User: The target is a DUF309 domain-containing protein from Nitratifractor, and the sequence may be only one domain of it. The binder is a nanobody, numbered here straight along its chain.
Target sequence: MPRENEDLDGALRAFCHCLSRGEFFEAHEVLEEAWHPLRRRNDPLASPVKGLINAAIAFEHLRRKRPKSRRVAAMAMEGYLKRIRREKRLDAAYELVESLRRSWEI
Starting nanobody: DVQLVESGGGLVQPGGSLRLSCAYSGSTSSIVTMDWYRQAPGKERELVAGIFRPRNSGADSTNYADSVKGRFTISRDSAKNTVYLQMNSLKPEDTAVYYCNALTLEGSTVYKYWGQGTQVTVSS

Backbone model:
């Protein structure tokens, strides 16, 4: 099994790549795989990483444009906002999420 | 590196229209979003409109400042490497220098690039 921290850095790069292309479902999948080990060992990064996963989920709902999509997206976005944590490893992801929040007006 | 060049500014009467262009070049595949900002004399630079084109949805995601909604339209022509701002029903309050901005992801780093600006003056 690869180390969880090494998995996280690679997953964050993949997450940012997916976000930049509008592949929001894929973004949440890659980061979720890295999140499970963090959660199991109570890593302090588990919470902010879960927040980033929630942001991708919010954007996916908005992209799909289903009835109630904006309301569901807003609930997921609250999950992101309440978990924001200053962490240098997450800076690129935060910058992208904040830019996309402006683009999707959420 | 990305280079941005704005054009299309000028003098126009209230109620008139202008179309601004932002030609972008360089590492253009790294561009994530493109925005228009404006800055009036003595004021801070403010977001006017932005555009993001998700690869897997086929439609652009656009956003506008409340003061320009319904009057301004942002669009992108990727074949011409150009973003446009169509400005209709112009008001004296729209007088400002308009700037093009690009946000990029280059490797693991996010960068922001600015053009030189183009002046829009709305006056009787």
């Amino acid at each position: 099994m690869p180390r969880e921290n090494e998995d996280l850095d690679g997953a964050l790069r993949a997450f940012c790549h997916c976000l930049s292309r509008g592949e929001f479902f894929e973004a949440h999948e890659v980061l979720e795989e890295a999140w499970h080990p963090l959660r199991r060992r109570n890593d302090p990064l588990a919470s902010p990483v879960k927040g980033l996963i929630n942001a991708a989920i919010a954007f996916e709902h908005l992209r799909r444009k289903r009835p109630k999509s904006r309301r569901v997206a807003a609930m997921a976005m609250e999950g992101y906002l309440k978990r924001i944590r200053r962490e240098k490893r997450l800076d690129a992801a935060y910058e992208l999420v904040e830019s996309l929040r402006r683009s999707w007006e959420i | 590196d990305v280079q941005l060049v704005e054009s299309g500014g000028g003098l126009v009467q209230p109620g008139g229209s202008l179309r601004l262009s932002c030609a972008y070049s360089g590492s253009t595949s790294s561009i994530v979003t493109m925005d228009w900002y404006r800055q009036a004399p003595g004021k801070e630079r403010e977001l006017v409109a932005g555009i993001f084109r998700p690869r897997n949805s086929g439609a652009d995601s656009t956003n506008y400042a409340d003061s320009v909604k319904g009057r301004f339209t942002i669009s992108r022509d990727s074949a011409k490497n150009t973003v446009y701002l169509q400005m209709n029903s112009l008001k004296p309050e729209d007088t400002a220098v308009y700037y093009c901005n690009a946000l990029t992801l280059e490797g693991s780093t996010v960068y922001k690039y600015w053009g030189q600006g183009t002046q829009v003056t709305v006056s009787s």
What does the site look like, and how does the nanobody sit on it?

Expert: The site is mostly helical, mixing greasy residues (Phe24, Leu96, Leu100) with small polar ones (Ser20, Ser99, Ser103), positive ones (Arg13, Arg21, Arg102) and the acidic Glu95. In the starting model, the binder's CDR2 covers the stretch around the target's Arg21 to Phe24, with Phe52 against Phe24, Leu100 and Trp104. In CDR3, Leu105 and Val110 lean on the part around Leu96. CDR1 adds Val32 and Thr33, near Leu96 and Ser99. Structures and outcomes alike are computed estimates of interface quality, and no experiment backs them.

User: The first step makes two edits, Arg55 to Leu in CDR2 and Val110 to Ala in CDR3. What happens?

Expert: The variant is far less likely to bind, by the model, so the start remains the current lead. Arg55 pairs backbone to backbone with the target's Arg21 and lies against it, despite their like charges. Val110 touches Ala92, Glu95 and Leu96. The variant gets no dependable placement, so its new contacts can't be read. One possible reason is that Ala, smaller than Val, fills less of the space by Leu96, but the edits aren't separated.

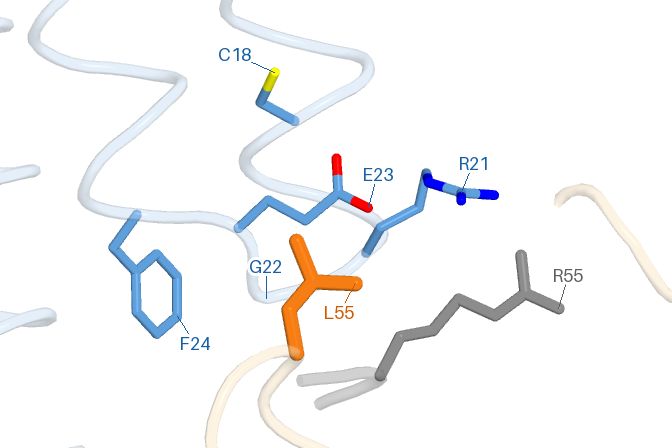
Arg55 to Leu, laid onto the earlier design's pose, with the old side chain gray, the new one orange and target residues including Arg21, Gly22 and Phe24 blue. Each close-up shows one of several predicted models, with close polar atoms joined by dashes; the text counts only contacts that most of the models share.

User: From the same start, the next step combines Val32 to His, Pro54 to Val and Arg55 to Glu. Does an acid beside the target's Arg21 help?

Expert: Not in this company: predicted binding is far weaker, and the lead stays. Val32 had rested on the target's Ser20 and Leu96, and Pro54 on Trp104. None of the replacements has a trustworthy position. Glu's charge should suit Arg21, so charge doesn't explain the drop; the more polar His beside Leu96 may contribute.

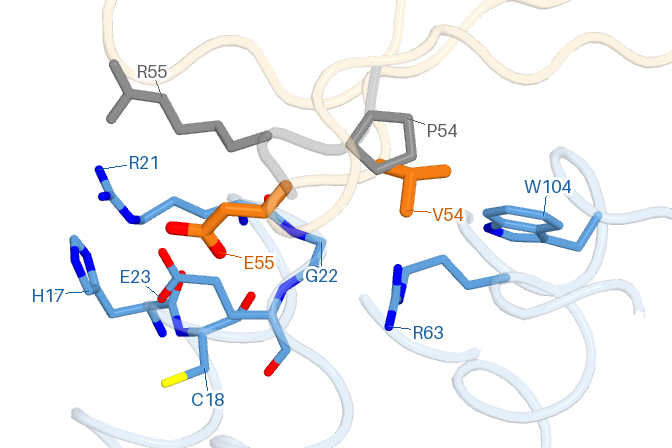
Arg55 to Glu and Pro54 to Val, laid onto the earlier design's pose, near the target's Arg21, Arg63 and Trp104.

User: What about Val32 to Ile, Asn56 to Arg and Leu103 to Tyr, again on the start?

Expert: This comes out far behind in the prediction, and nothing is carried forward. Asn56, in CDR2, hydrogen-bonds to the backbone of the target's Gly22 and touches Arg63, while Leu103 only grazes Leu96 and Ser99. The model offers no reliable view of the new side chains. Arg at 56 would probably meet repulsion from the positive Arg63, though the other two edits could matter as well.

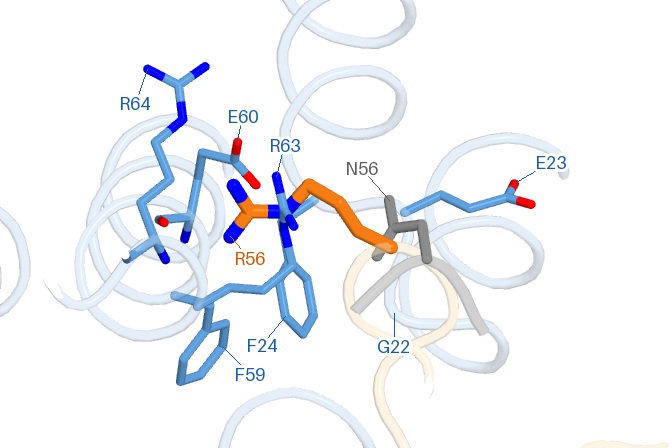
Asn56 to Arg, laid onto the earlier design's pose, near the target's Gly22, Phe24 and Arg63.

User: The next step keeps an aromatic ring at 52, with Phe52 to Tyr, and adds Arg55 to Asp and Leu103 to Phe. How does it fare?

Expert: It is predicted to bind far more weakly, so the current lead is unchanged. Phe52 sits among the target's Gly22, Phe24, Leu100 and Trp104, a largely greasy setting. Tyr's extra hydroxyl may be unwelcome there. With three edits together and an unsettled pose, that remains a guess.

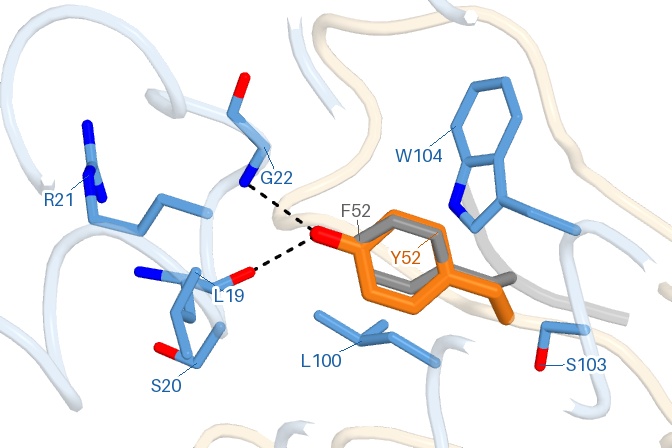
Phe52 to Tyr, near the target's Arg21, Gly22, Leu100 and Trp104.

User: Now Asn56 to Thr, Leu105 to Phe and Ser108 to Gly. Is a bigger greasy side chain at 105 useful?

Expert: The model gives no sign of it; the triple variant is far less likely to bind, and the start still leads. Leu105 lies against the target's Cys16 and Leu96, and Ser108 skims Arg13 and Ala92. The new contacts can't be judged. Phe may simply be too bulky for the space Leu occupies, but the Asn56 and Ser108 edits are equally open to suspicion.

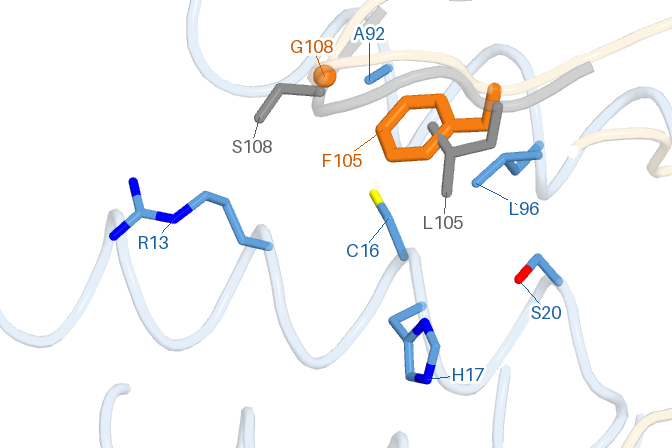
Leu105 to Phe and Ser108 to Gly, laid onto the earlier design's pose, near the target's Arg13, Cys16, Ala92 and Leu96.

User: Next come Arg55 to Ala, Leu103 to Tyr and Ser108 to Trp. Where does that land?

Expert: Far behind the current lead in the prediction, which therefore stands. Both CDR3 positions make only light contact in the starting model: Leu103 with the target's Leu96 and Ser99, Ser108 with Arg13 and Ala92. Trp is much larger than Ser and may crowd that edge. No firm pose exists to confirm this, and Arg55's contacts with Arg21 are also disturbed.

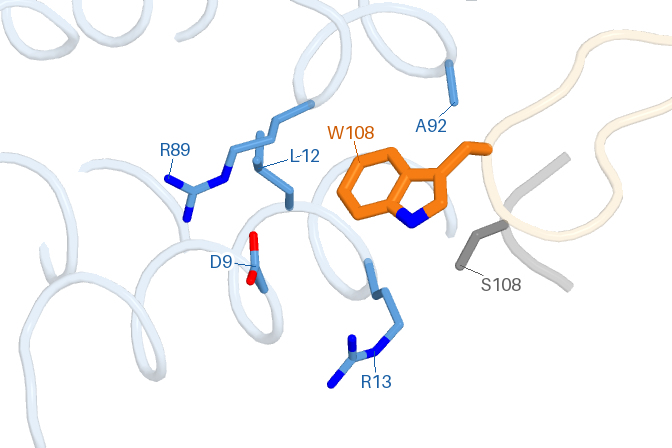
Ser108 to Trp, laid onto the earlier design's pose, near the target's Leu12, Arg13 and Ala92.

User: Suppose position 55 stays polar, with Arg55 to Gln, alongside Val110 to Ala. What then?

Expert: Predicted binding is again much weaker, and neither edit is kept. Gln removes the like charge beside the target's Arg21, yet that brings no visible gain. Val110 to Ala also featured in the first step, so the loss of bulk near Ala92, Glu95 and Leu96 is a plausible shared cause, not a proven one. The model's placement is too uncertain to show more.

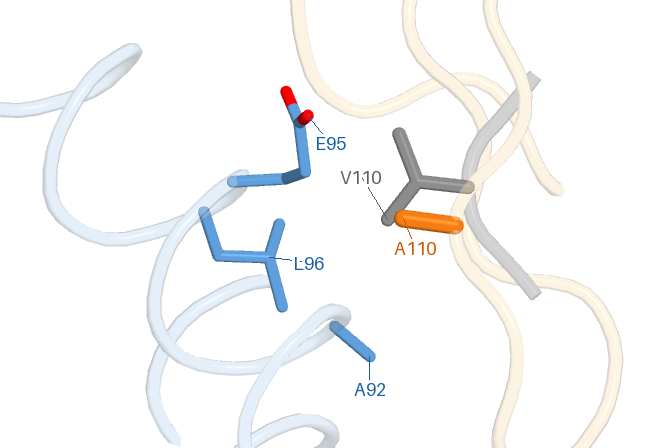
Val110 to Ala, near the target's Ala92, Glu95 and Leu96.

User: This step edits CDR1 and CDR2 together, still on the start: Thr33 to Arg, Pro54 to Phe and Arg55 to Leu. What does the model say?

Expert: It is predicted to bind far more tightly, and all three edits go into the new current lead. Thr33 had one hydrogen bond to the target's Ser99; Arg33 bonds to Ser99, including its backbone, and to Ser103, despite lying near the like-charged Arg102. Pro54 touched Trp104, whereas Phe54 covers Arg21, Gly22, Phe24 and Leu100. Leu55 now pairs backbone to backbone with Ser20 and rests on it, and Asn56 bonds to the backbone of Arg21.

There are losses too: Val32 lets go of Ser20 and Leu96, and Ser61 loses its bond to Ser103. A likely reason for the gain is Phe54's large greasy ring beside Phe24 and Leu100, but no variant isolates it.

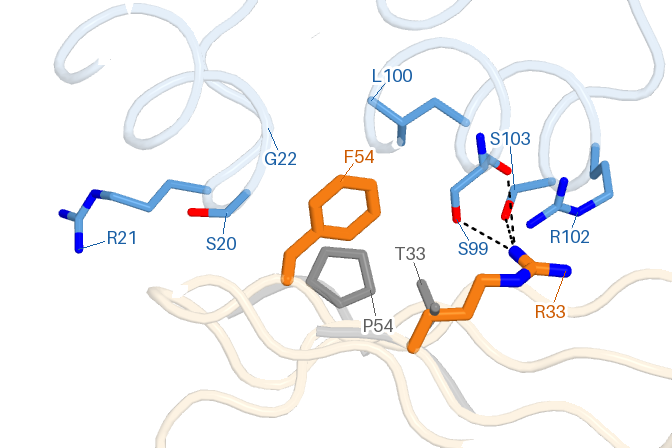
Pro54 to Phe and Thr33 to Arg, with the old binder laid onto the new pose, near the target's Arg21, Ser99, Leu100 and Ser103.

User: On that new lead, try Phe54 to Ser, Leu55 to His and Val110 to Asn. How does the lead respond?

Expert: The variant is far less likely to bind, by the model, and the lead is kept as it was. Each edit swaps a greasy side chain for a polar one: Phe54 beside the target's Phe24 and Leu100, Leu55 on Ser20, and Val110 by Ala92 and Glu95. Lost greasy contact is the probable theme, although the model can't place the replacements and the edits can't be ranked.

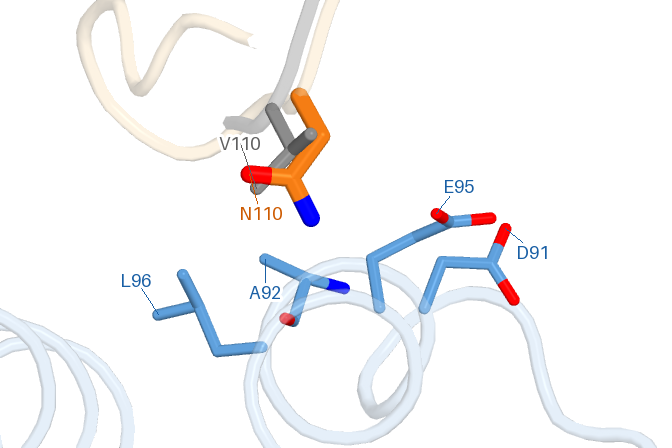
Val110 to Asn, laid onto the earlier design's pose, near the target's Ala92, Glu95 and Leu96.

User: The target's Arg102 lies close to the binder's Arg33. Does Arg33 to Glu, with Arg53 to Leu and Leu55 to Phe, do better?

Expert: It falls far behind in the prediction, so Arg33, Arg53 and Leu55 remain. An acid might look attractive near Arg102, but Arg33 also holds hydrogen bonds to the target's Ser99 and Ser103. Glu is shorter and may not replace them. Arg53 only brushes Ser20, while Leu55 rests on it; with no settled pose, their shares in the loss are unknown.

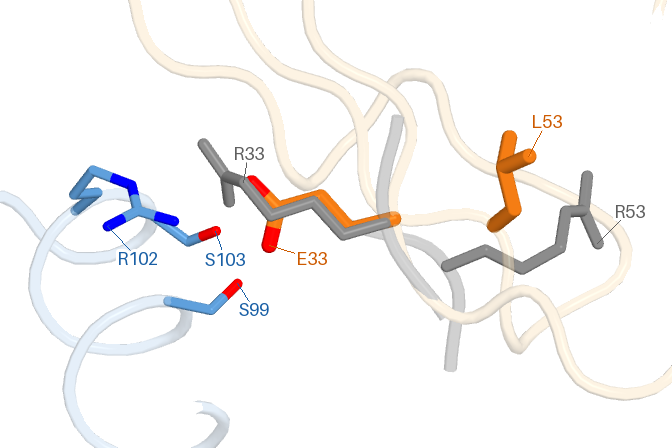
Arg33 to Glu and Arg53 to Leu, laid onto the earlier design's pose, near the target's Ser99, Arg102 and Ser103.

User: What if the side chain at 52 is removed, Phe52 to Gly, together with Ser108 to Asp?

Expert: Predicted binding is far weaker, and the lead doesn't change. In this lead Phe52 lies against the target's Ser99 and Leu100, and Ser108 against Arg13. Gly has no side chain to cover Leu100, which probably hurts. Asp's charge ought to suit Arg13, so charge at 108 offers no ready explanation, and the model gives no clear view of either replacement.

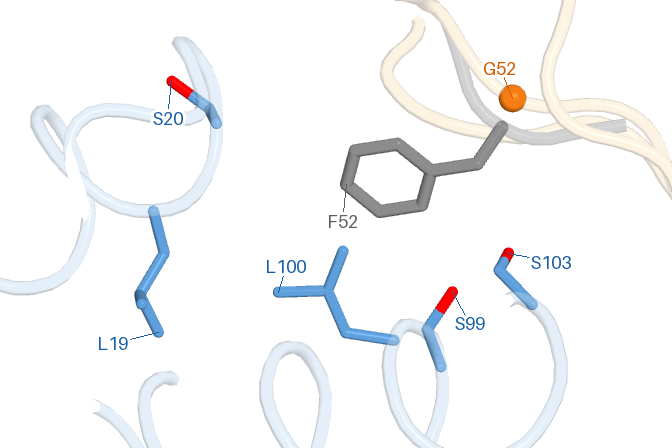
Phe52 to Gly, laid onto the earlier design's pose, near the target's Ser20, Ser99 and Leu100.

User: Two positions with little contact come next: Ser57 to Gly in CDR2 and Thr109 to Arg in CDR3. Do they matter?

Expert: The pair comes out ahead in the prediction, by a plain margin, and both edits join the current lead. The contacts don't explain why. Position 57 has no steady contact with the target before or after, and 109 just skims Ala92 in both versions. The one listed gain is elsewhere, where the binder's Leu103 now rests against the target's Glu95.

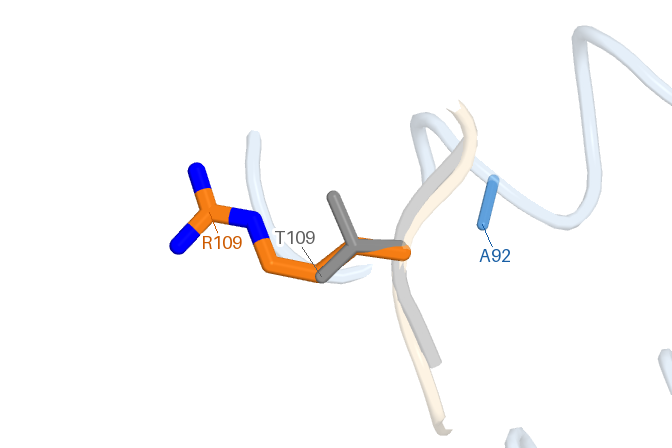
Thr109 to Arg, near the target's Ala92.

User: With those two in place, consider Phe52 to Thr, Asn56 to Glu and Leu103 to Ala. What is the call?

Expert: Far weaker predicted binding, with the lead left alone. Phe52 now touches the target's Ser20, Ser99 and Leu100, Asn56 bonds to the backbone of Arg21, and Leu103 meets Glu95. Thr lacks Phe's broad ring, a likely handicap beside Leu100. Glu56 would seem a good charge match for Arg21, yet it doesn't rescue the set, whose pose is unresolved.

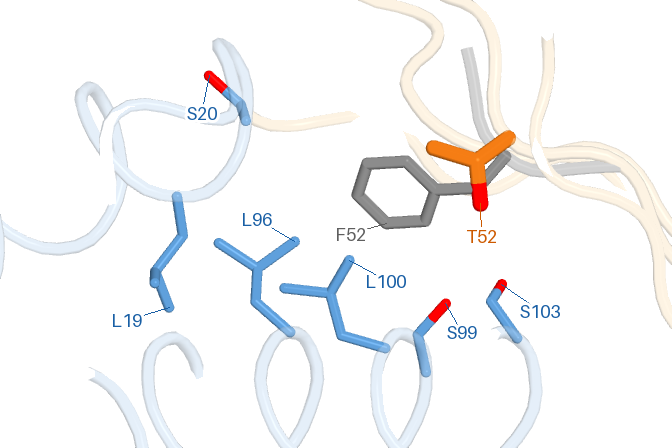
Phe52 to Thr, laid onto the earlier design's pose, near the target's Ser20, Ser99 and Leu100.

User: Staying within CDR3, how about Leu103 to Pro with Leu105 to Gly?

Expert: The model expects this to bind far more weakly, and both Leu residues stay. Leu105 touches the target's Cys16 and Leu96, and Leu103 touches Glu95. Gly leaves nothing to cover Leu96, which may be the main cost, but Pro could also disturb the loop. The prediction offers no sound pose to decide between them.

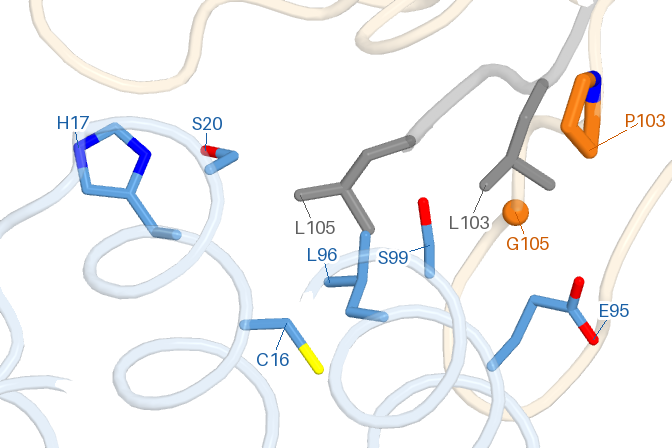
Leu105 to Gly and Leu103 to Pro, laid onto the earlier design's pose, near the target's Cys16, Glu95 and Leu96.

User: And Arg33 to Leu, Leu103 to His and Leu105 to Thr?

Expert: This too is far less likely to bind, by the model, so none of it is adopted. Leu at 33 removes the like charge near the target's Arg102, but its side chain can't hydrogen-bond to Ser99 or Ser103 as Arg33 does. That is a reasonable cause, though both CDR3 edits also replace greasy side chains with more polar ones, and the new arrangement is not defined.

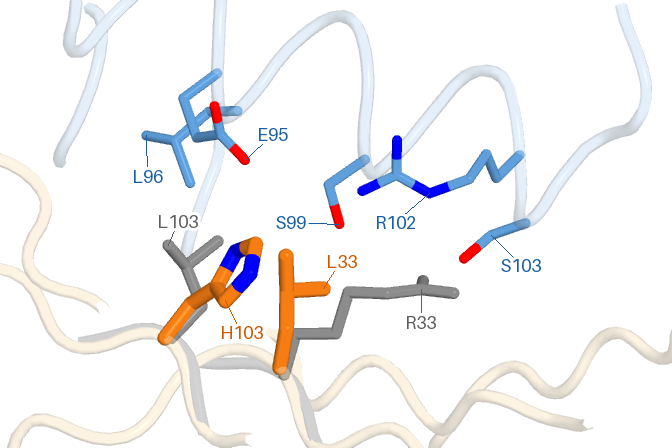
Arg33 to Leu and Leu103 to His, laid onto the earlier design's pose, near the target's Glu95, Ser99, Arg102 and Ser103.

User: A subtler pair is Asn56 to Asp and Ser108 to Ala. Does the lead gain from it?

Expert: No, it comes out behind, plainly but not drastically, and the lead holds. Here the new contacts are readable. Asp56 still lies against the target's Arg21 but loses the hydrogen bond to its backbone, while Ala108 gains contact with Arg13. The lost bond may outweigh any benefit from placing an acid near Arg21, though the two edits aren't tested apart.

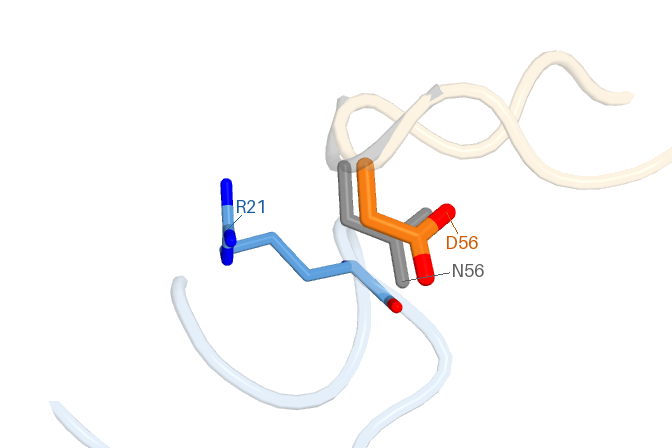
Asn56 to Asp, near the target's Arg21.

User: Arg33 to Lys keeps the positive charge. Combined with Leu55 to Phe and Asn56 to Leu, is that enough?

Expert: It is not; predicted binding is far weaker, and the lead is unchanged. Lys has fewer hydrogen-bonding groups than Arg, so it may not match Arg33's bonds to the target's Ser99 and Ser103. Leu56 likewise can't supply Asn56's side-chain bond to the backbone of Arg21. Without a credible pose, the damage can't be divided among the three.

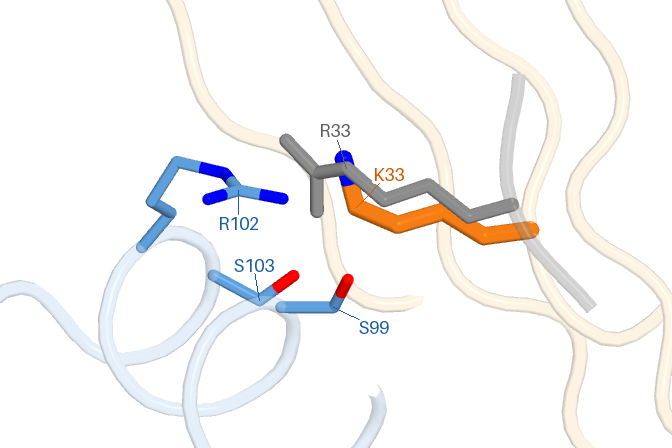
Arg33 to Lys, near the target's Ser99, Arg102 and Ser103.

User: What do Arg33 to Tyr and Asn56 to Asp do together?

Expert: They leave the variant far behind in the prediction, and the current lead stays. Asp56 appeared before, with Ala108, at a smaller cost. That hints that Tyr33 is the heavier burden, without proving it. Tyr has less hydrogen-bonding capacity than Arg, which may matter at the target's Ser99 and Ser103. The model finds no stable placement to check.

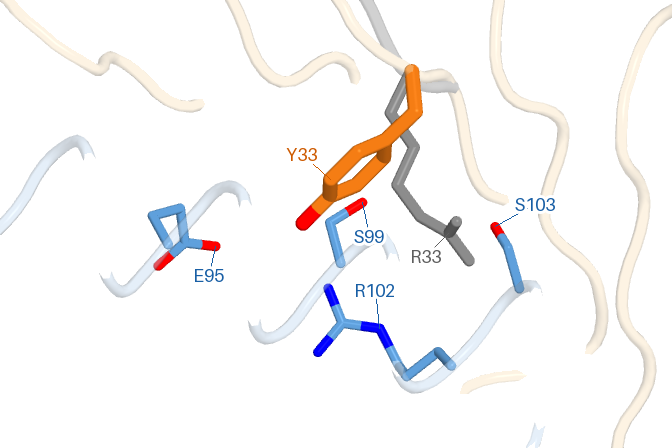
Arg33 to Tyr, laid onto the earlier design's pose, near the target's Glu95, Ser99, Arg102 and Ser103.

User: Which design is best overall, and what does it teach about this target?

Expert: The best is the lead carrying Thr33 to Arg, Pro54 to Phe, Arg55 to Leu, Ser57 to Gly and Thr109 to Arg. It is predicted to bind far more tightly than the start, with a confidently modelled interface.
Best design: DVQLVESGGGLVQPGGSLRLSCAYSGSTSSIVRMDWYRQAPGKERELVAGIFRFLNGGADSTNYADSVKGRFTISRDSAKNTVYLQMNSLKPEDTAVYYCNALTLEGSRVYKYWGQGTQVTVSS

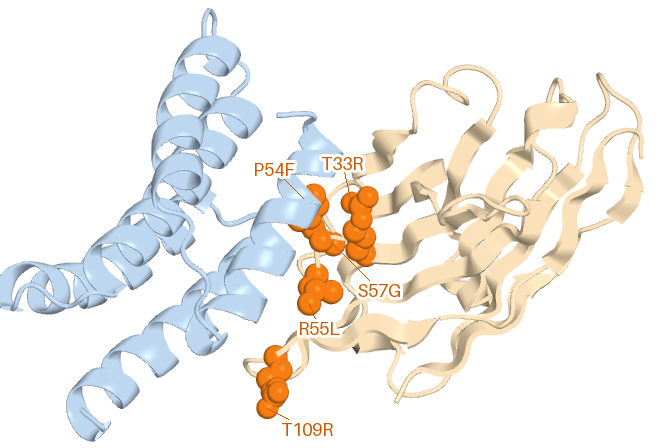
The whole final complex, with the target pale blue, the binder pale orange and the side chains that differ from the start as orange spheres.

User: So what does this target want from a binder?

Expert: The predictions favor a greasy CDR2 framed by hydrogen bonds. Phe suits position 52, where Tyr, Gly and Thr all appear in losing sets, and Phe suits 54, against the target's Phe24 and Leu100. Leu at 55 belongs to the favored set, but it also appears in a losing one, so it isn't sufficient alone. Asn at 56 can bond to the backbone of Arg21; Asp loses that bond.

At 33, Arg is favored for its bonds to Ser99 and Ser103, even beside Arg102. Glu, Leu, Lys and Tyr all fare badly there, always with other edits. In CDR3, keep medium-sized greasy side chains: Leu103 and Leu105 near Glu95, Cys16 and Leu96, and Val110 near Ala92 and Glu95. The binder's Lys112 and Lys69 also form salt bridges with the target's Glu95 and Glu105, though neither Lys is tested by an edit.

What to avoid is polar or shrunken side chains at the greasy positions, and trusting charge matching alone: acids near Arg21 or Arg102 never come out ahead here. The gain from Gly57 and Arg109 is worth keeping but remains unexplained. Since most edits arrive in groups, these are leanings for each position, not separate proofs.